The target is a phosphatidylinositol kinase from a Verrucomicrobiales bacterium, possibly a single domain of it: MRSGIVRVRGIRAGRIEETPEGFRFRYDADYLARERAVAVSLTLPLRSEPFESPHLFAFFEGLLSEGSLRSMQSRQYKIDEDDSFGFLIRTTSADVIGNVTVEPEEEGA

The starting binder is an antibody Fv: VH: QVQLQQPGAELVKPGASVKLSCKASGYTSTNIVTHWVKQRPGHGLEWIGEIDELIGSTNYNEKIQKKATLTADKSSSTAFMQLSSLTSEDSAVYYCARSYGKVYIDVWGAGTTVTVSS VL: DILLTQSPAILSVSPGERVSFSCRASQSIDKYLHWYQQRTNGSPRLLIKYAKHLASGIPSRFSGSGSGTDFTLSINSVESEDIANYYCQQIDKTPYTFGSGTKLEIK

Predicted structure:
């Protein structure tokens, strides 16, 4: 199953992963321990327990490209156009305009 | 500075019920969760349950029998725990404690000493 | 339910000594564990959050370490004001159970 590291302003905030039932996001304990930690989203407030959803969480879906840019990324990175999680981990790691980035996590690390 | 105010003591008879209060002052947030913790004399801490004061959702420690019912009044920033069918085993100090979401408990009340006797 | 086992039940040390408190979880809880101090007749006080992060206002002689199932709270030079009971609590999943506690005594 694929997973990604979620960062907020360059600080690792948590981990997003595919599951058999959908998707899971969990804030890292070290991130939650910070006095000035910022939630990824109003719909993903700071908490220790994981968030689980059968669909990619709306905040993360909103980070993704649409239309012709999505088609270009699909060709460039060899990602099926309906693979939102693939886009998330492959195309949002360098978005310096947003406060939140996602990058792939290597399995077995 | 956030503070949690609890009555100091409650003396009750076996079989009765008591409703313990926990009033927060100094700060309110949309992400406040109130925890309740029991401590019998000479014993450790026992997590009873939690209530999200905004939406009213609760989680209970299922191993502690359904002795407690948690409620909250958003307008007064007060959480409540009702203990029913009291026995001598319910004589304890009951703490309320507050967390920001479910992240960590950072504020504790002084506790209410419940004594169940004659 | 996740059980937390603290050992020993009682630690008896001299002032200035280093002391360590053990907390073991019945299953991995990653770093989702807090430590509390409770002095006689007092309320619990948060010492360490998320296994190793010192809570606000807590003296630097306190430290925490561990991940997974084995956790340690340490005091590098015990002072008389540290006489108390010490509890771990897991917050990985409900019910958010506490450990049995370790009492620190000063000789």
């Amino acid at each position: 199953m694929r997973s990604g590291i979620v960062r907020v302003r360059g600080i690792r905030a948590g981990r997003i992963e595919e599951t058999p039932e959908g998707f899971r996001f969990r804030y890292d304990a070290d991130y939650l321990a910070r006095e000035r930690a910022v939630a990824v989203s109003l719909t993903l407030p700071l908490r220790s327990e994981p968030f689980e959803s059968p669909h990619l969480f709306a905040f993360f879906e909103g980070l993704l490209s649409e239309g012709s840019l999505r088609s270009m990324q699909s060709r460039q990175y060899k990602i099926d156009e309906d693979d939102s999680f693939g886009f998330l981990i492959r195309t949002t790691s360098a978005d310096v305009i947003g406060n939140v980035t996602v990058e792939p996590e290597e399995e077995g690390a | 500075q956030v503070q949690l105010q609890q009555p100091g003591a409650e003396l009750v008879k076996p079989g009765a019920s008591v409703k313990l209060s926990c009033k927060a002052s100094g700060y309110t947030s949309t992400n406040i969760v109130t925890h309740w913790v029991k401590q019998r004399p000479g014993h450790g801490l026992e997590w009873i349950g939690e209530i999200d004061e905004l939406i009213g959702s609760t989680n209970y420690n299922e191993k502690i029998q359904k002795k407690a019912t948690l409620t909250a009044d958003k307008s007064s920033s007060t959480a409540f725990m009702q203990l029913s069918s009291l026995t001598s085993e319910d004589s304890a100090v009951y703490y309320c404690a507050r967390s920001y979401g479910k992240v960590y408990i950072d504020v504790w009340g002084a506790g209410t000493t419940v004594t169940v006797s004659s | 339910d996740i059980l937390l086992t603290q050992s020993p039940a009682i630690l008896s040390v001299s002032p200035g000594e280093r002391v360590s408190f053990s907390c073991r979880a019945s299953q991995s809880i990653d770093k989702y564990l807090h430590w509390y101090q409770q002095r006689t007749n007092g309320s619990p006080r948060l010492l360490i959050k998320y296994a190793k992060h010192l809570a606000s206002g807590i003296p630097s002689r306190f430290s925490g370490s561990g991940s997974g199932t084995d956790f340690t709270l340490s005091i590098n030079s015990v002072e008389s004001e540290d006489i108390a009971n010490y509890y771990c609590q897991q917050i990985d999943k409900t019910p958010y159970t506490f450990g049995s506690g370790t009492k620190l005594e000063i000789k």

Numbering is sequential along each chain. Binder residues are marked VH or VL, and all others belong to the target.

The site spans R26 to A37, including a short helix bearing A29, D30, L32 and A33, and a loop from L46 to P50. At the start, VL Y32 and VL D92 hold R26, CDR-L2 covers the helix, and CDR-H3 and VL Y96 meet the loop.

All structures and binding changes here are computed predictions, not measurements. Each round makes replacements in the best design so far, called the template.

## Round 1: VL K49F

The VL K49F mutant should bind the target far less avidly than the template. This framework lysine only grazes A33, and with phenylalanine the binder cannot be placed reliably. So light a contact does not explain the loss, though a rigid ring may fit poorly beside the helix.

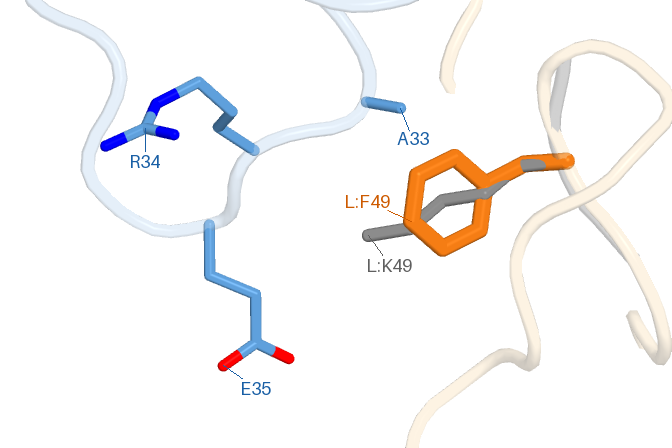
VL K49F overlaid on the template's pose near A33, R34 and E35, with the old side chain gray, the new one orange and target residues blue. Dashes in these pictures mark polar contacts in a single prediction; a bond that most other predictions lack is treated as absent in the text.

## Round 2: VH Y100W, VL K31I, VL K52N

All told, the variant with VH Y100W, VL K31I and VL K52N is predicted to bind much more weakly. VH Y100 has no stable contact, but both lysines form salt bridges with D30. No dependable complex emerges, plausibly because those charges are gone, although the tryptophan may contribute.

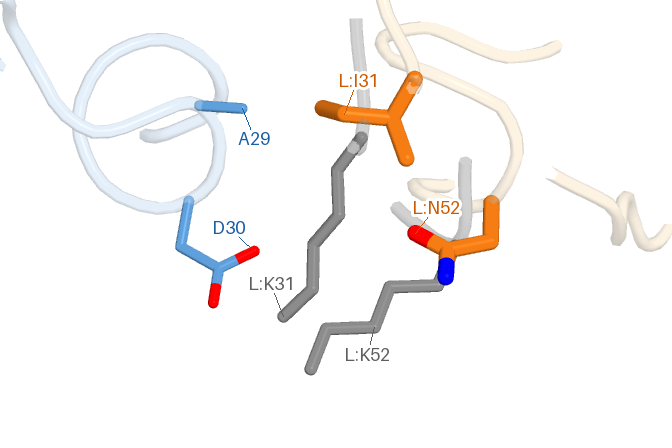
VL K31I and VL K52N beside A29 and D30.

## Round 3: VH V103T

Set against the template, VH V103T is predicted to bind better, and it becomes the new template. Valine rests against L32 and L46, whereas the similarly sized but more polar threonine keeps only L46.

Nearby, VH K102 loses its salt bridge with E49 and gains a backbone-to-backbone hydrogen bond with S48, while the VL T94 backbone bonds to E49. Threonine may let CDR-H3 settle better along the target loop.

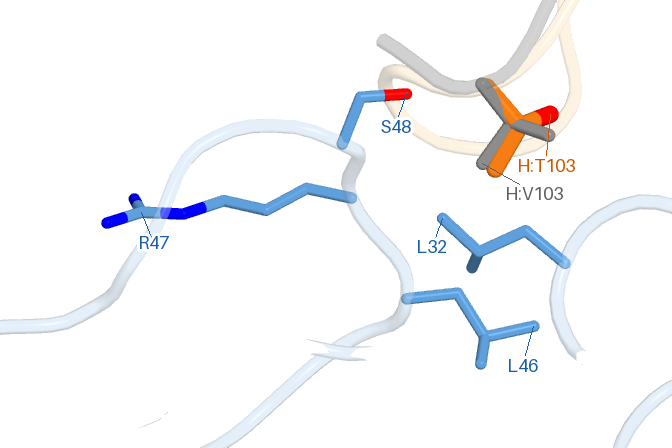
VH V103T with L32, L46, R47 and S48.

## Round 4: VH K102Q, VL H53K, VL Y96R

The binder bearing VH K102Q, VL H53K and VL Y96R is expected to engage the target far less tightly than the template does. In the template, VH K102 lies against R47 and bonds to S48 through its backbone, VL H53 bonds to D30 and touches A33, and VL Y96 bonds to E49. The variant has no reliable binding mode, and the blame cannot be divided among the replacements.

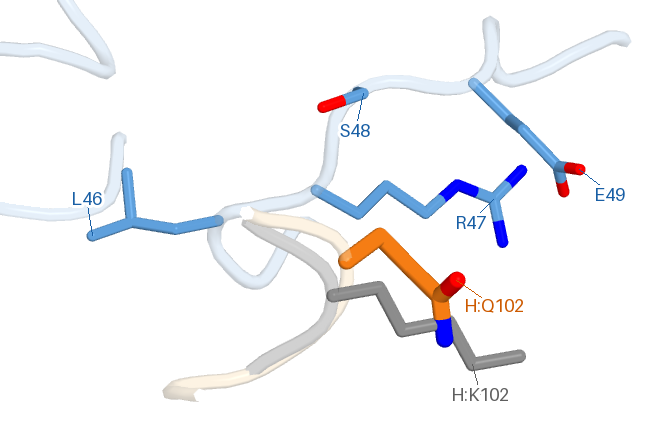
VH K102Q overlaid on the template's pose, with L46, R47, S48 and E49.

## Round 5: VH K102R

The VH K102R mutant should bind about as well as the template, which stays. Arginine loses the lysine's contact with R47 but keeps the hydrogen bonds to S48. These use the binder's backbone, which probably explains why another long, positive side chain is tolerated.

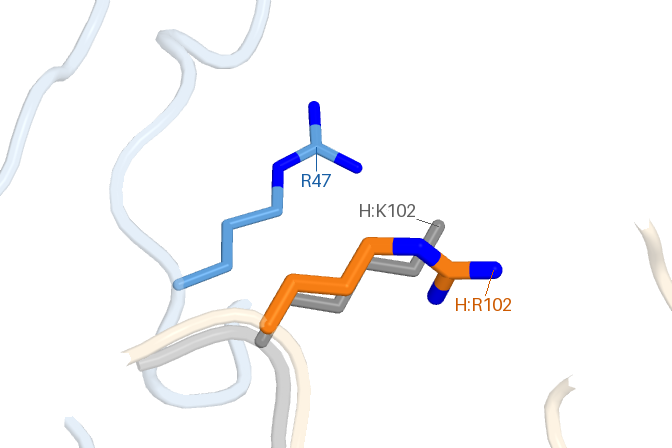
VH K102R beside R47.

## Round 6: VH K102R, VL Y96H

Overall, the variant with VH K102R and VL Y96H is predicted to bind more strongly, and both replacements are carried forward. Arginine keeps the S48 bonds, adds a backbone-to-backbone bond with L46, and lies against R47 despite their like charges. Histidine preserves the tyrosine's hydrogen bond to E49. VL I91 now contacts S48, while VL T94 loses its bond to E49.

Since arginine alone makes little difference, the smaller ring at VL 96 seems to matter, either by itself or together with the arginine.

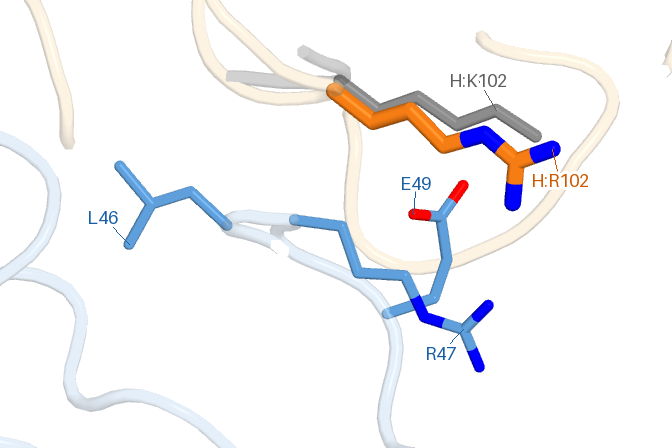
VH K102R with L46, R47 and E49.

## Round 7: VH N31Q, VL Y50K

Compared with the template, VH N31Q with VL Y50K comes out far worse in predicted binding. VH N31 only brushes P45 and L46, whereas VL Y50 covers A29, L32 and A33 and hydrogen-bonds to S48. The variant yields no convincing complex. Putting a charge in place of a ring on this nonpolar patch is the likelier cause, though it is not tested alone.

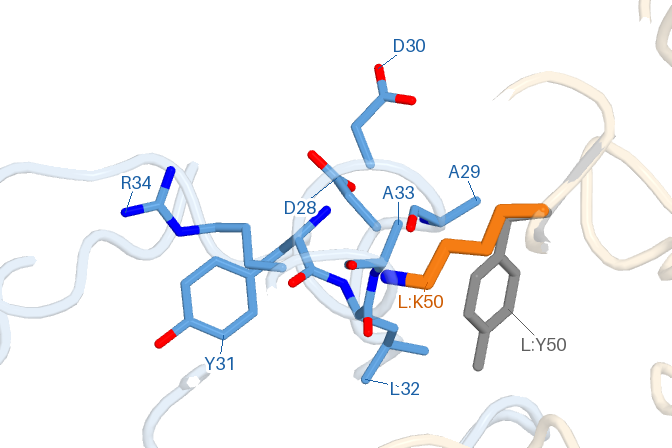
VL Y50K overlaid on the template's pose, with target residues D28 through R34.

## Round 8: VL I91V

The binder bearing VL I91V should engage the target about as tightly as the template does, so the template is unchanged. Both side chains sit against S48, suggesting that isoleucine's extra carbon adds little.

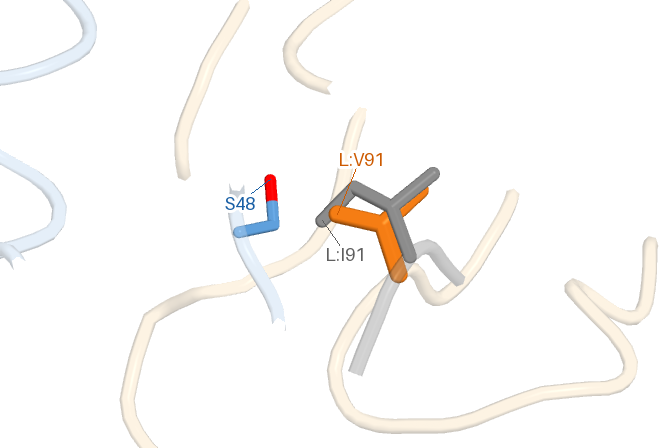
VL I91V beside S48.

## Round 9: VH T103I

The VH T103I mutant should bind less avidly than the template. Isoleucine reaches L32 and R47 as well as L46. However, VH Y100 loses its contact with L46, and VH R102 loses backbone hydrogen bonding to L46 and part of that to S48. The larger side chain appears to gain contacts at its neighbors' expense.

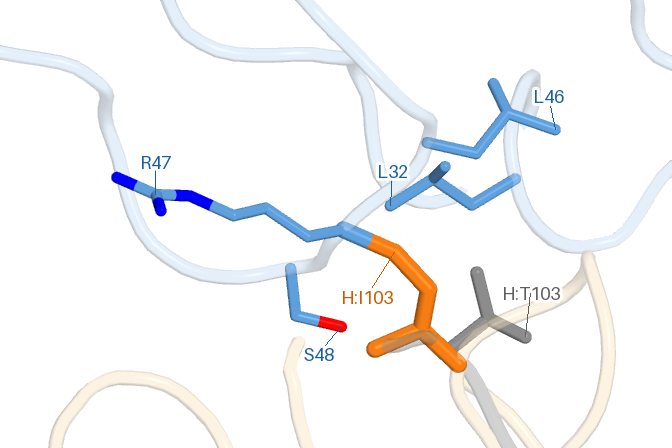
VH T103I with L32, L46, R47 and S48.

## Round 10: VH T103I, VL L54S, VL I91V

Taken together, VH T103I, VL L54S and VL I91V are predicted to weaken binding greatly. In the template, VH T103 touches L46, VL I91 touches S48, and VL L54 has no lasting contact. The variant cannot be positioned with confidence. The loss exceeds that from VH T103I alone, so VL L54 may support CDR-L2, or the replacements may combine badly.

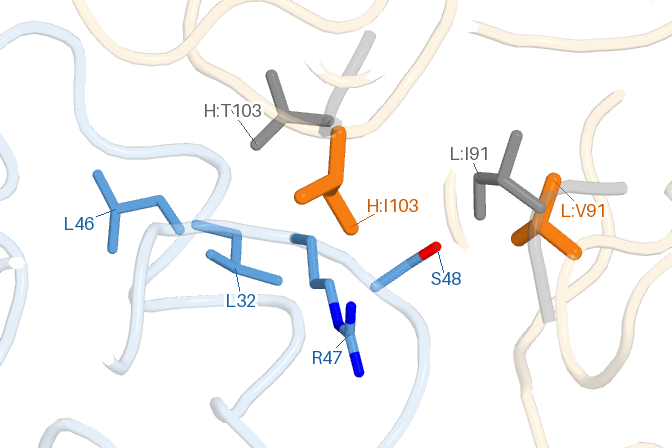
VH T103I and VL I91V with L32, L46, R47 and S48.

## Round 11: VH R102Y, VL I91S

Relative to the template, VH R102Y with VL I91S is computed to bind far worse. The arginine runs along L46, R47 and S48, and the isoleucine also meets S48. No trustworthy arrangement remains. A bulky ring could disturb the backbone pairing, or serine could leave a gap, but the two effects are not separated.

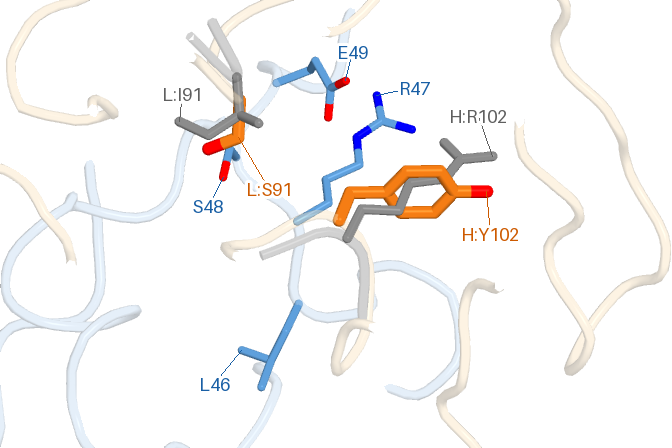
VH R102Y and VL I91S overlaid on the template's pose, with L46, R47, S48 and E49.

## Round 12: VH S29F, VL K31A, VL I91V

The binder bearing VH S29F, VL K31A and VL I91V should engage the target more tightly than the template does, and it becomes the template. VH 29 has no stable target contact before or after, and VL 91 stays against S48. VL K31 by now only skims A29 and D30, and alanine skims just A29.

VL K52 regains its salt bridge with D30, perhaps because a competing lysine is gone. VL I91V alone is neutral, but neither of the other replacements can be credited individually.

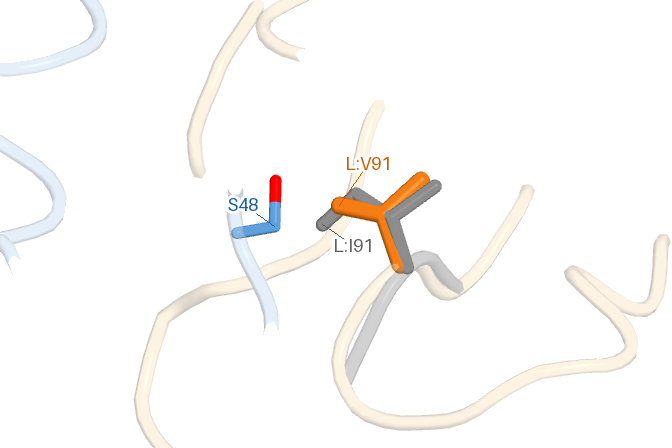
VL I91V next to S48.

## Round 13: VL A51V, VL K93R

The mutant with VL A51V and VL K93R should bind much as the template does, and it is not kept. VL 51 makes no consistent contact in either form, and both lysine and arginine at VL 93 merely graze E49. The salt bridge from VL K52 to D30 disappears without evident cost, which cautions against treating it as the whole explanation for round 12.

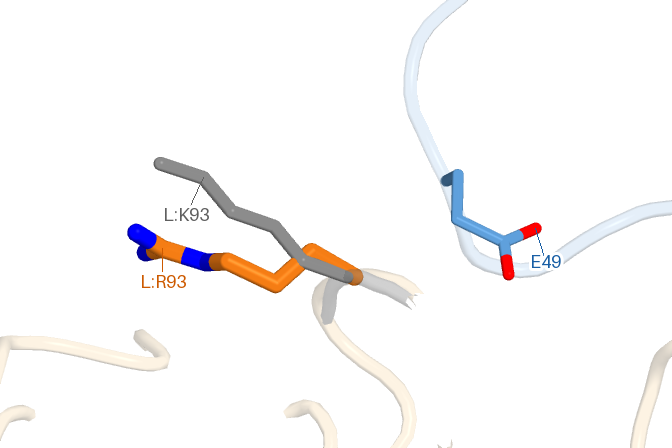
VL K93R beside E49.

## Round 14: VL Y32T, VL Y50W, VL D92Y

All told, the variant with VL Y32T, VL Y50W and VL D92Y is expected to bind far more weakly. VL Y32 hydrogen-bonds to R26 and the Y27 backbone while lying against R26, A29 and S48. VL D92 forms a salt bridge with R26, and VL Y50 covers the helix. No credible complex results, possibly because R26 loses both its aromatic and acidic partners, or because tryptophan crowds the helix.

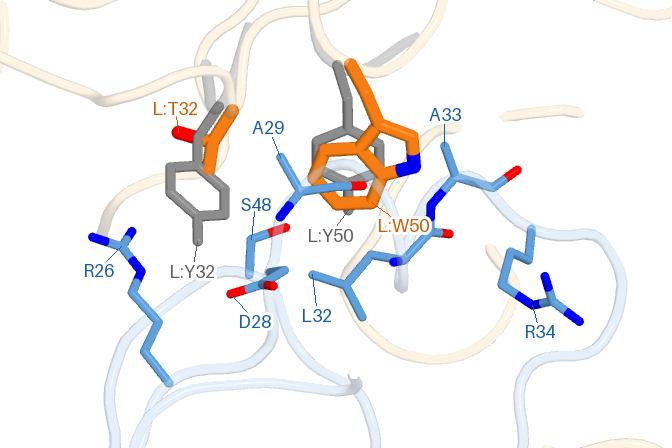
VL Y50W and VL Y32T overlaid on the template's pose, with R26, D28, A29, L32, A33, R34 and S48.

## Round 15: VH F29G, VH T103E, VL Y32H

Against the template, the prediction for VH F29G, VH T103E and VL Y32H is far worse. VH F29 has no regular target contact, VH T103 rests on L46, and VL Y32 spans R26 and S48. The variant's placement is unresolved. A charge beside L46, a shorter ring at R26 or a looser CDR-H1 could each contribute.

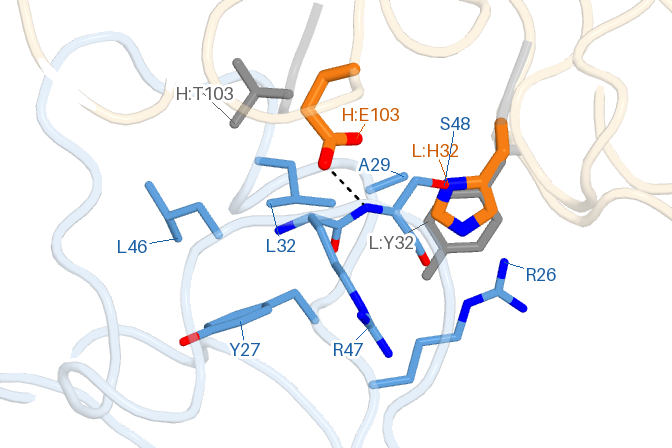
VL Y32H and VH T103E with R26, Y27, A29, L32, L46, R47 and S48.

## The final design

The best design comes from round 12 and carries VH S29F, VH K102R, VH V103T, VL K31A, VL I91V and VL Y96H: VH: QVQLQQPGAELVKPGASVKLSCKASGYTFTNIVTHWVKQRPGHGLEWIGEIDELIGSTNYNEKIQKKATLTADKSSSTAFMQLSSLTSEDSAVYYCARSYGRTYIDVWGAGTTVTVSS VL: DILLTQSPAILSVSPGERVSFSCRASQSIDAYLHWYQQRTNGSPRLLIKYAKHLASGIPSRFSGSGSGTDFTLSINSVESEDIANYYCQQVDKTPHTFGSGTKLEIK

It is predicted to bind far better than the starting design, with moderate confidence in the modelled interface.

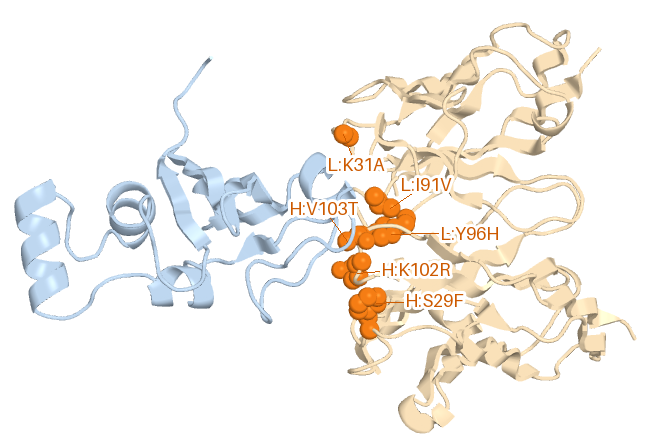
The final complex, with the target pale blue, the binder pale orange and side chains that differ from the start as orange spheres.

## What the target wants

Along the L46 to E49 loop, the predictions favor backbone pairing with CDR-H3. This goes with a long, positive residue at VH 102, best as arginine alongside VL H96, which bonds to E49. At VH 103, threonine is preferred to valine or isoleucine despite touching less of the target. Either valine or isoleucine suits VL 91.

At R26 and the helix, the favored designs keep tyrosines at VL 32 and VL 50, aspartate at VL 92, lysine at VL 49, and VL H53 and VL K52 near D30.

The predictions argue against phenylalanine at VL 49 and extra hydrophobic bulk at VH 103. On the weaker evidence of combined replacements, they also discourage placing charge on the nonpolar helix face, putting a ring at VH 102, or stripping R26 or D30 of their partners.